Biochemist: A helical tryptophan stands out at this site on a type II toxin-antitoxin system RelE/ParE family toxin from Verrucomicrobiota.

The target is: MKIVWSSEARRALRAIWRFIAQDSEFYATRMVGRIVERVEHASLAPAQGHAVHEYPEEPLREIHESPYRIVYRHTEEEFQVITIVHFKQRLGRRRLKS

Our 92-residue minibinder starts as: MERVRIIRNDDGTYTLKAETNDPEEILEALKEAIRDGGMSLESAKEILRAFGKSRGLDDDSVELIATYAFFDDDDERRERVLAILSEVLRRR

Co-folded model of the target and the binder:
Amino acid sequence: MKIVWSSEARRALRAIWRFIAQDSEFYATRMVGRIVERVEHASLAPAQGHAVHEYPEEPLREIHESPYRIVYRHTEEEFQVITIVHFKQRLGRRRLKS
Amino acid sequence: MERVRIIRNDDGTYTLKAETNDPEEILEALKEAIRDGGMSLESAKEILRAFGKSRGLDDDSVELIATYAFFDDDDERRERVLAILSEVLRRR
């Protein structure tokens, strides 16, 4: 299944990296790597993600790489990463744009 | 004929063939394979480990190059990545 990272998802990854890198570029790089690898693993079984409680009527699912929620949707051909938010953040509708 | 080729093997792994001394050609080939070709981050790390074998490419450098190629466009970090790749090419 092809993995597609939206512009918002890439922006979120860059923001996560920058936030952690204030203290350690080493840990920032490792955290981003963990998130990407979690996505790659999830793409093998996309139906096994959790429902996104903020938008139950949207075709959105989420997986976790603590402390991050990785929000995605999928078709038969694509695993689409929509955004990434911290557990403490509310998922705003603005972040659902590609 | 391309001077850098990333070939997908029958078993789903990848092979990097580099007939260049230009580290930028290697980096751009990796970015293309990842961003346009769908190569996984783990596959990118495996390619880099094989490419840097016996040439002093450590795991931290593999992680830095692969994650940079995946999402990053920062000029300072780009220069660090290119310096690492240049040293690997010098030792081959």

How do they meet?

Structural biologist: That tryptophan, the target's W17, meets the binder's F71 and R77, while binder helices 2 and 3 lie along the target helix running from E25 to H41. All structures and outcomes here are computed, not measured.

Biochemist: Each step substitutes binder residues in the baseline, the best design so far. Does binding survive E42->R, E63->P and F71->E?

Structural biologist: No, it is predicted to weaken, with no reliable pose. R42 could relieve repulsion from the target's E37, but proline may disrupt helix 3, and glutamate puts charge where the loop residue F71 lay against the target's R14, W17 and V32. Their effects cannot be separated.

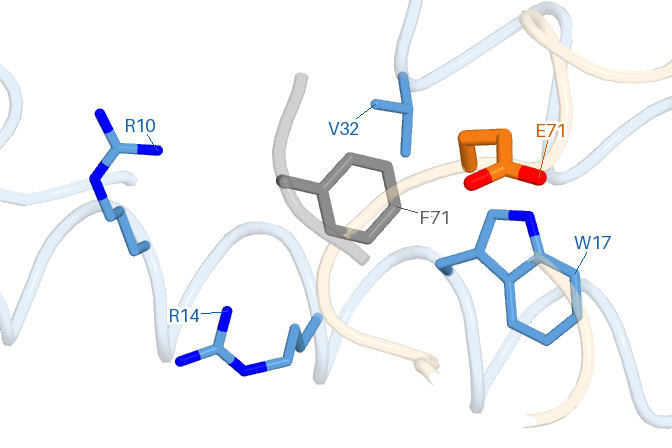
F71->E overlaid on the earlier pose near R10, R14, W17 and V32, with the old side chain gray, the new orange and target residues blue. In every panel, a dashed line is a polar contact in that particular model; only those that persist from model to model count as bonds in the text.

Biochemist: How would you estimate D60->Y, E63->D and F71->N?

Structural biologist: They likely impair binding, and the pose is again uncertain. In helix 3, D60 only grazed the target's F26, and E63 its T29, R30 and G33. Losing F71's ring is a plausible cause, but unproven.

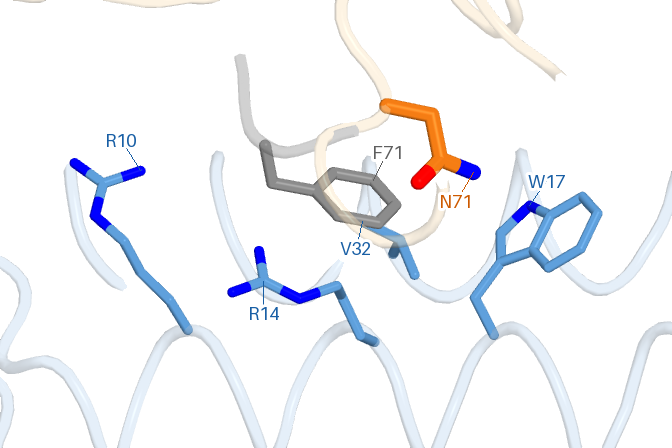
F71->N overlaid on the earlier pose near R10, R14, W17 and V32.

Biochemist: Would L64->F make a stronger or weaker binder?

Structural biologist: Weaker, by prediction. L64, in helix 3, only brushes the target's T29. The ring may be too bulky, though no trustworthy pose emerges to show it.

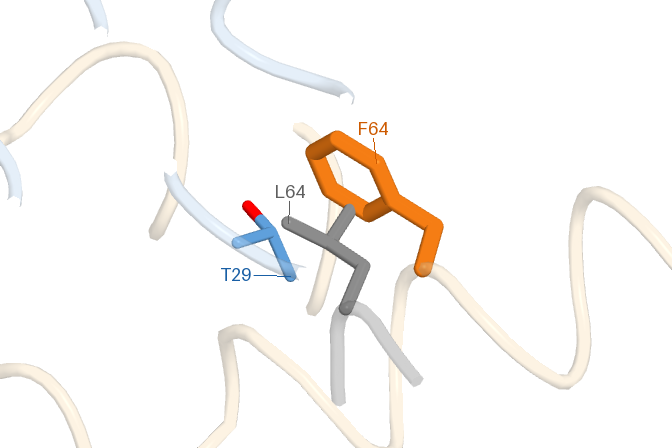
L64->F overlaid on the earlier pose near T29.

Biochemist: Is complex formation favoured by E42->I?

Structural biologist: Strongly favoured in the prediction, so this becomes the baseline. E42, in helix 2, sat near the target's like-charged E37. Isoleucine packs against E37, E40 and H41, and its backbone hydrogen-bonds to E40. Trading repulsion for packing probably explains the gain. Elsewhere, the binder's D60 gains a salt bridge to R30, and its T67 reaches V32.

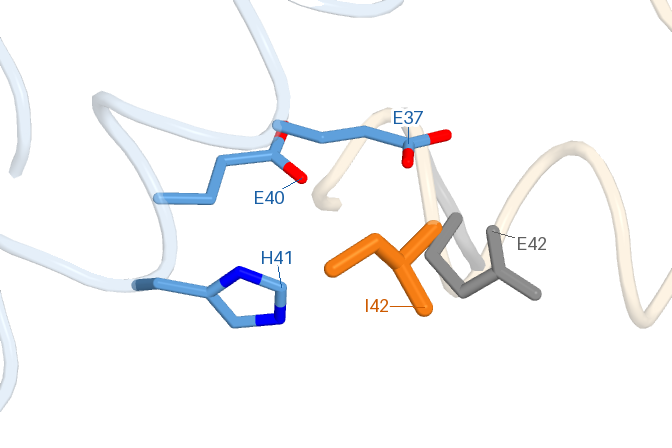
E42->I beside the target's E37, E40 and H41.

Biochemist: Does binding survive S40->T intact?

Structural biologist: Yes, and it is predicted to improve, so T40 joins the baseline. Both residues rest on the target's E40 from the loop before helix 2. The extra methyl may steady that loop, but the contacts show no difference.

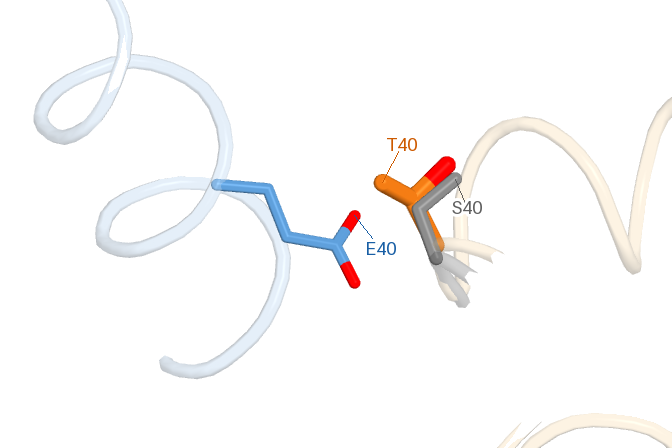
S40->T beside the target's E40.

Biochemist: What is your estimate for L41->F, F70->R and R77->A?

Structural biologist: They likely impair binding severely, leaving no dependable pose. L41 in helix 2 covered the target's G33 and V36, F70 in helix 3 its W5 and V36, and R77 in helix 4 its W17. Arginine seems ill-suited to F70's nonpolar patch, but this step cannot isolate it.

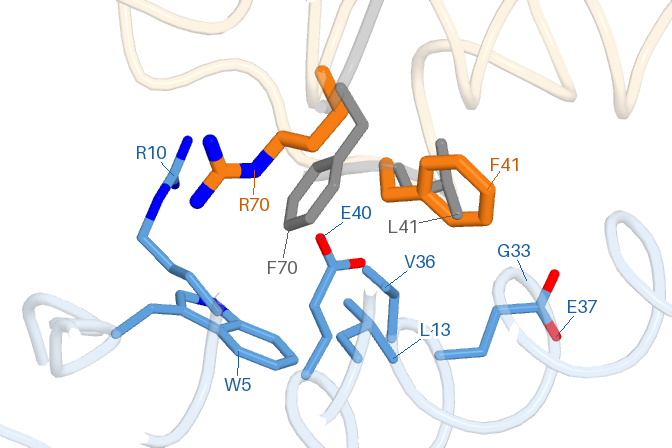
L41->F and F70->R with target residues including W5, L13, G33 and V36.

Biochemist: Stronger or weaker with F71->L?

Structural biologist: Much weaker, as modelled, and the pose is unresolved. Leucine stays hydrophobic, so packing against the target's R14, W17 and V32 apparently needs the ring's size or flatness.

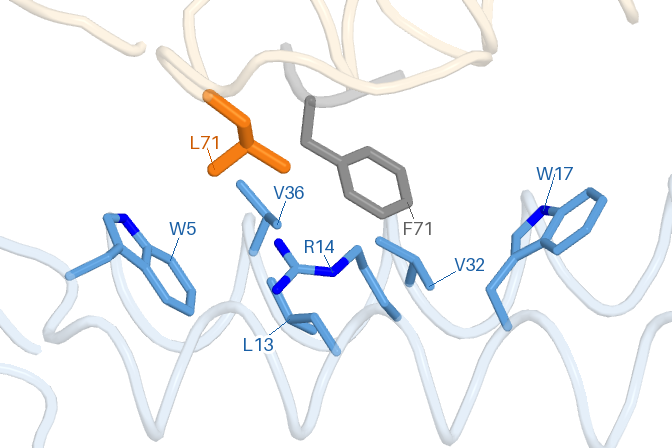
F71->L with target residues including R14, W17 and V32.

Biochemist: Is the complex favoured by E63->A?

Structural biologist: It is predicted to be disfavoured. In this baseline E63 lies against the target's R30, whereas alanine merely grazes T29. The glutamate's reach, and perhaps its charge, seems useful.

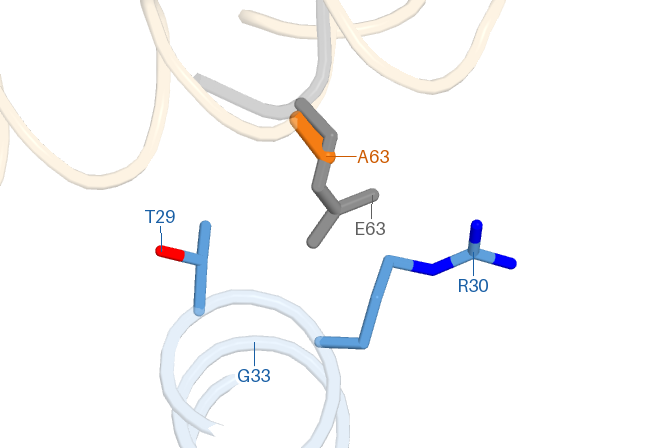
E63->A near the target's T29, R30 and G33.

Biochemist: Does binding withstand L41->F, D73->L and D74->N?

Structural biologist: Yes, it improves in the prediction, and all three enter the baseline. F41 keeps leucine's contacts and adds the target's E37. In the loop after helix 3, D73 only skimmed R14, while L73 packs on W17; N74 newly brushes W17 and E25. The backbone hydrogen bond to R14 passes from the binder's F71 to D72, and F71 leaves W17. More nonpolar coverage may help, but the credit cannot be divided.

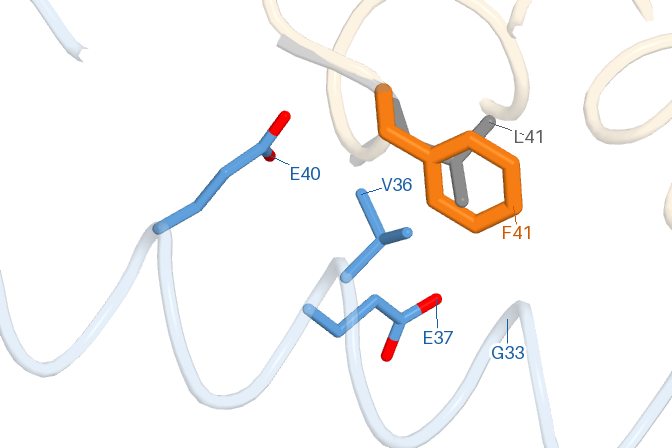
L41->F beside the target's G33, V36, E37 and E40.

Biochemist: How do you rate E63->D, L64->R and L73->I?

Structural biologist: They likely impair binding. R64 forms a salt bridge with the target's E25 and I73 keeps W17, but the shorter D63 barely reaches R30. The binder's D60 also loses R30, and T67 loses V32, which may outweigh the new bridge.

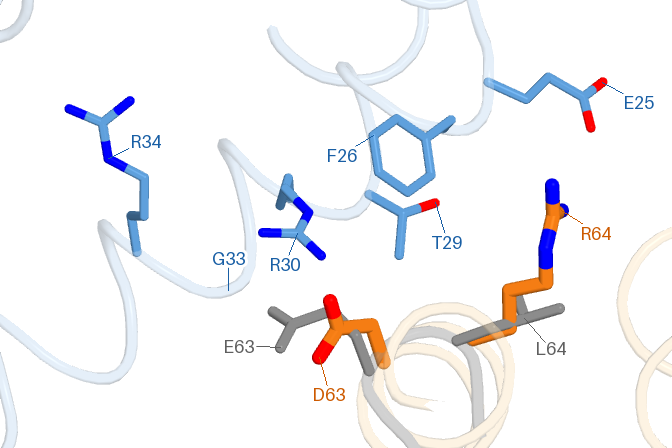
E63->D and L64->R with target residues including E25, T29 and R30.

Biochemist: Would R77->A be stronger or weaker?

Structural biologist: Neither; predicted binding is comparable, and the baseline keeps R77. Alanine gives up packing on the target's W17 and a salt bridge to E25, but the binder's R80 now pairs with E25, perhaps compensating.

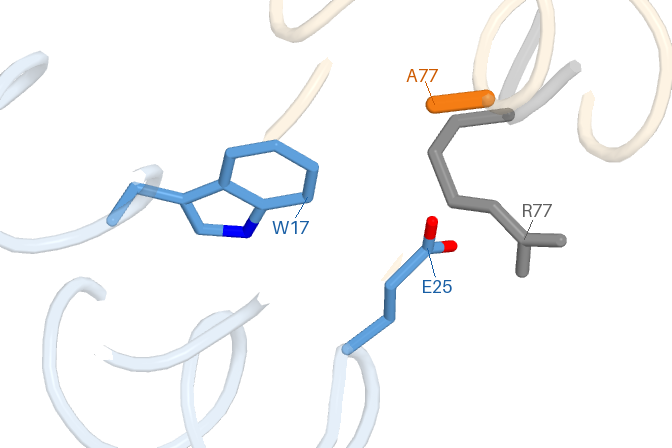
R77->A near the target's W17 and E25.

Biochemist: Does L64->F favour the complex on this baseline?

Structural biologist: It disfavours it in the model. The ring hardly touches the target's T29, just like leucine, while the binder's F70 loses W5 and V36, and F71 loses R14. Its bulk seems to unsettle contacts further along.

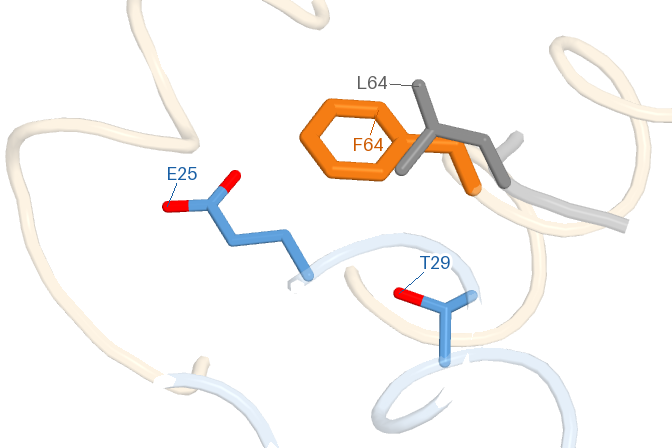
L64->F near the target's E25 and T29.

Biochemist: Does binding survive I42->N, E63->S and L73->F?

Structural biologist: No, a large drop is predicted. N42 keeps the backbone hydrogen bond to the target's E40 but loses packing on E37 and H41, and S63 loses R30. F73 spreads across R14, W17 and V32 as F71 shifts toward W5 and V36. That broader contact apparently cannot rescue the combination.

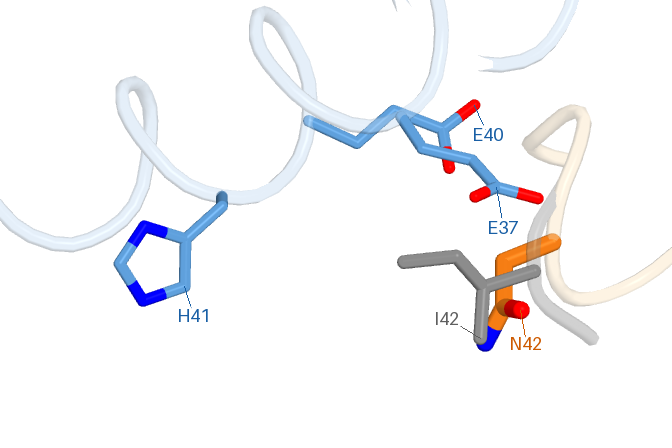
I42->N beside the target's E37, E40 and H41.

Biochemist: What would you estimate for E63->A now?

Structural biologist: It likely impairs binding greatly. Alanine removes a like charge near the target's E37 but again loses R30. The binder's I42 also leaves H41, and F71 takes over W5 and V36 from F70, suggesting that E63 helps hold the binder in register.

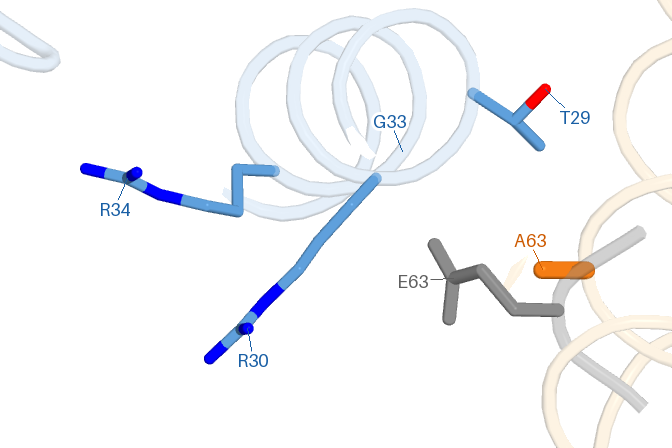
E63->A near the target's T29, R30, G33 and R34.

Biochemist: Stronger or weaker with I34->F?

Structural biologist: Far weaker, by prediction. Neither residue, in helix 1, makes steady contact with the target, though the binder's F71 loses R14. The ring may disturb the binder's own packing; the contacts leave the size of the drop unexplained.

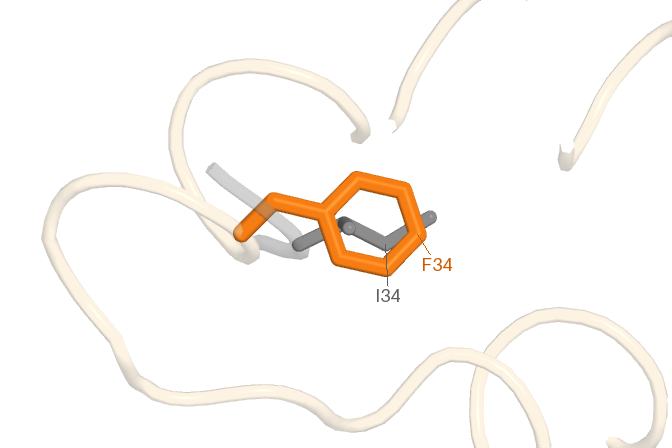
I34->F, with no target residue close enough to draw.

Biochemist: Do E63->L, L64->V and F71->S favour the complex?

Structural biologist: They are computed to disfavour it strongly. L63 packs on the target's T29 and R30, and V64 still skims T29. S71, however, abandons L13, R14 and V32, and D72's hydrogen bond to R14 goes. Given the result for F71->L alone, I suspect the missing ring.

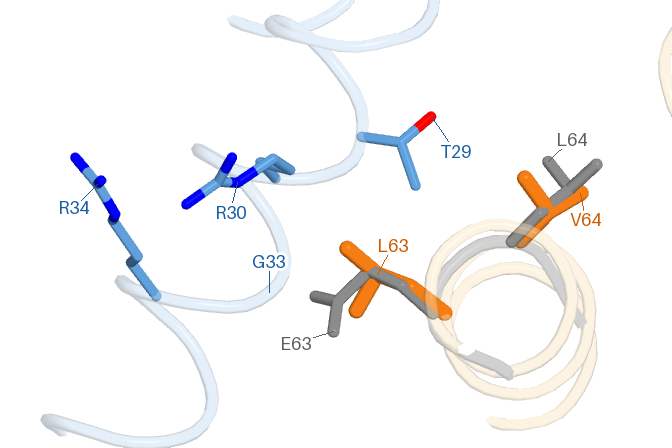
E63->L and L64->V near the target's T29, R30, G33 and R34.

Biochemist: Does binding come through S61->E intact?

Structural biologist: No, predicted binding weakens. This helix 3 position has no steady target contact either way, yet the binder's E63 slips from R30 to T29, F70 loses W5, and F71 moves from R14 toward W5 and R10. The effect looks indirect, and its cause is unclear.

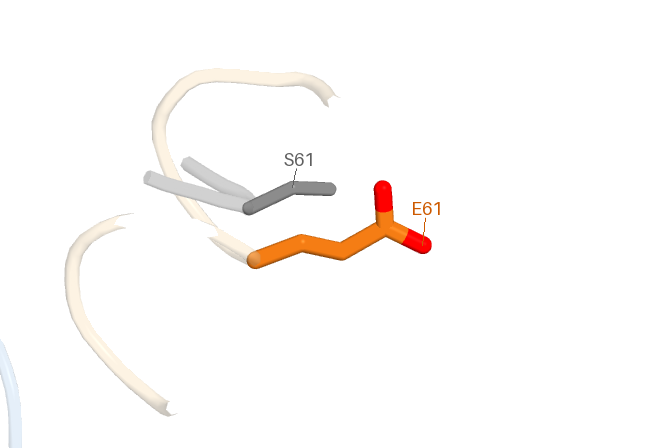
S61->E, with no target residue near enough to show.

Biochemist: Which design is best overall?

Structural biologist: The one carrying S40->T, L41->F, E42->I, D73->L and D74->N. It has a confidently modelled interface and is predicted to bind far better than the start.

Its sequence is: MERVRIIRNDDGTYTLKAETNDPEEILEALKEAIRDGGMTFISAKEILRAFGKSRGLDDDSVELIATYAFFDLNDERRERVLAILSEVLRRR

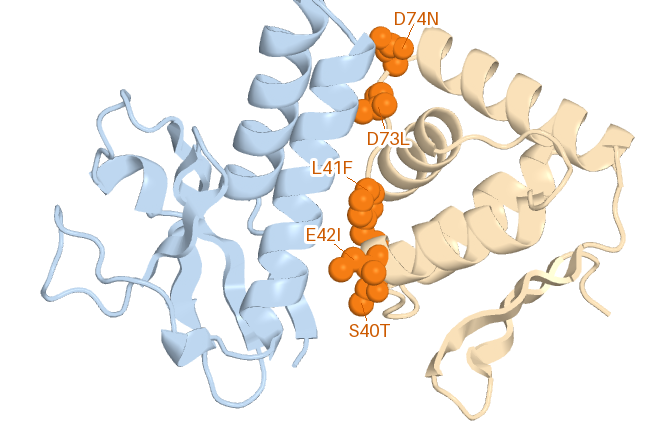
The final complex, with the target pale blue, the binder pale orange and side chains that differ from the start as orange spheres.

Biochemist: So what does this target want from a binder?

Structural biologist: The predictions favour nonpolar packing along the target's G33 to H41, from the binder's F41 and especially I42, with T40 alongside and K45 pairing with E37. They favour aromatic rings at 70 and 71 over the target's W5, L13, R14, V32 and V36, with the clearest evidence for F71, and L73 covers W17 in the best design. Near the target's R30, they favour keeping the long E63 and salt-bridging D60, while R77 appears dispensable.

They argue against an acid at 42, short side chains at 63, giving up the ring at 71, phenylalanine at 34 or 64, and glutamate at 61. Even positions that scarcely touch the target can cost predicted binding.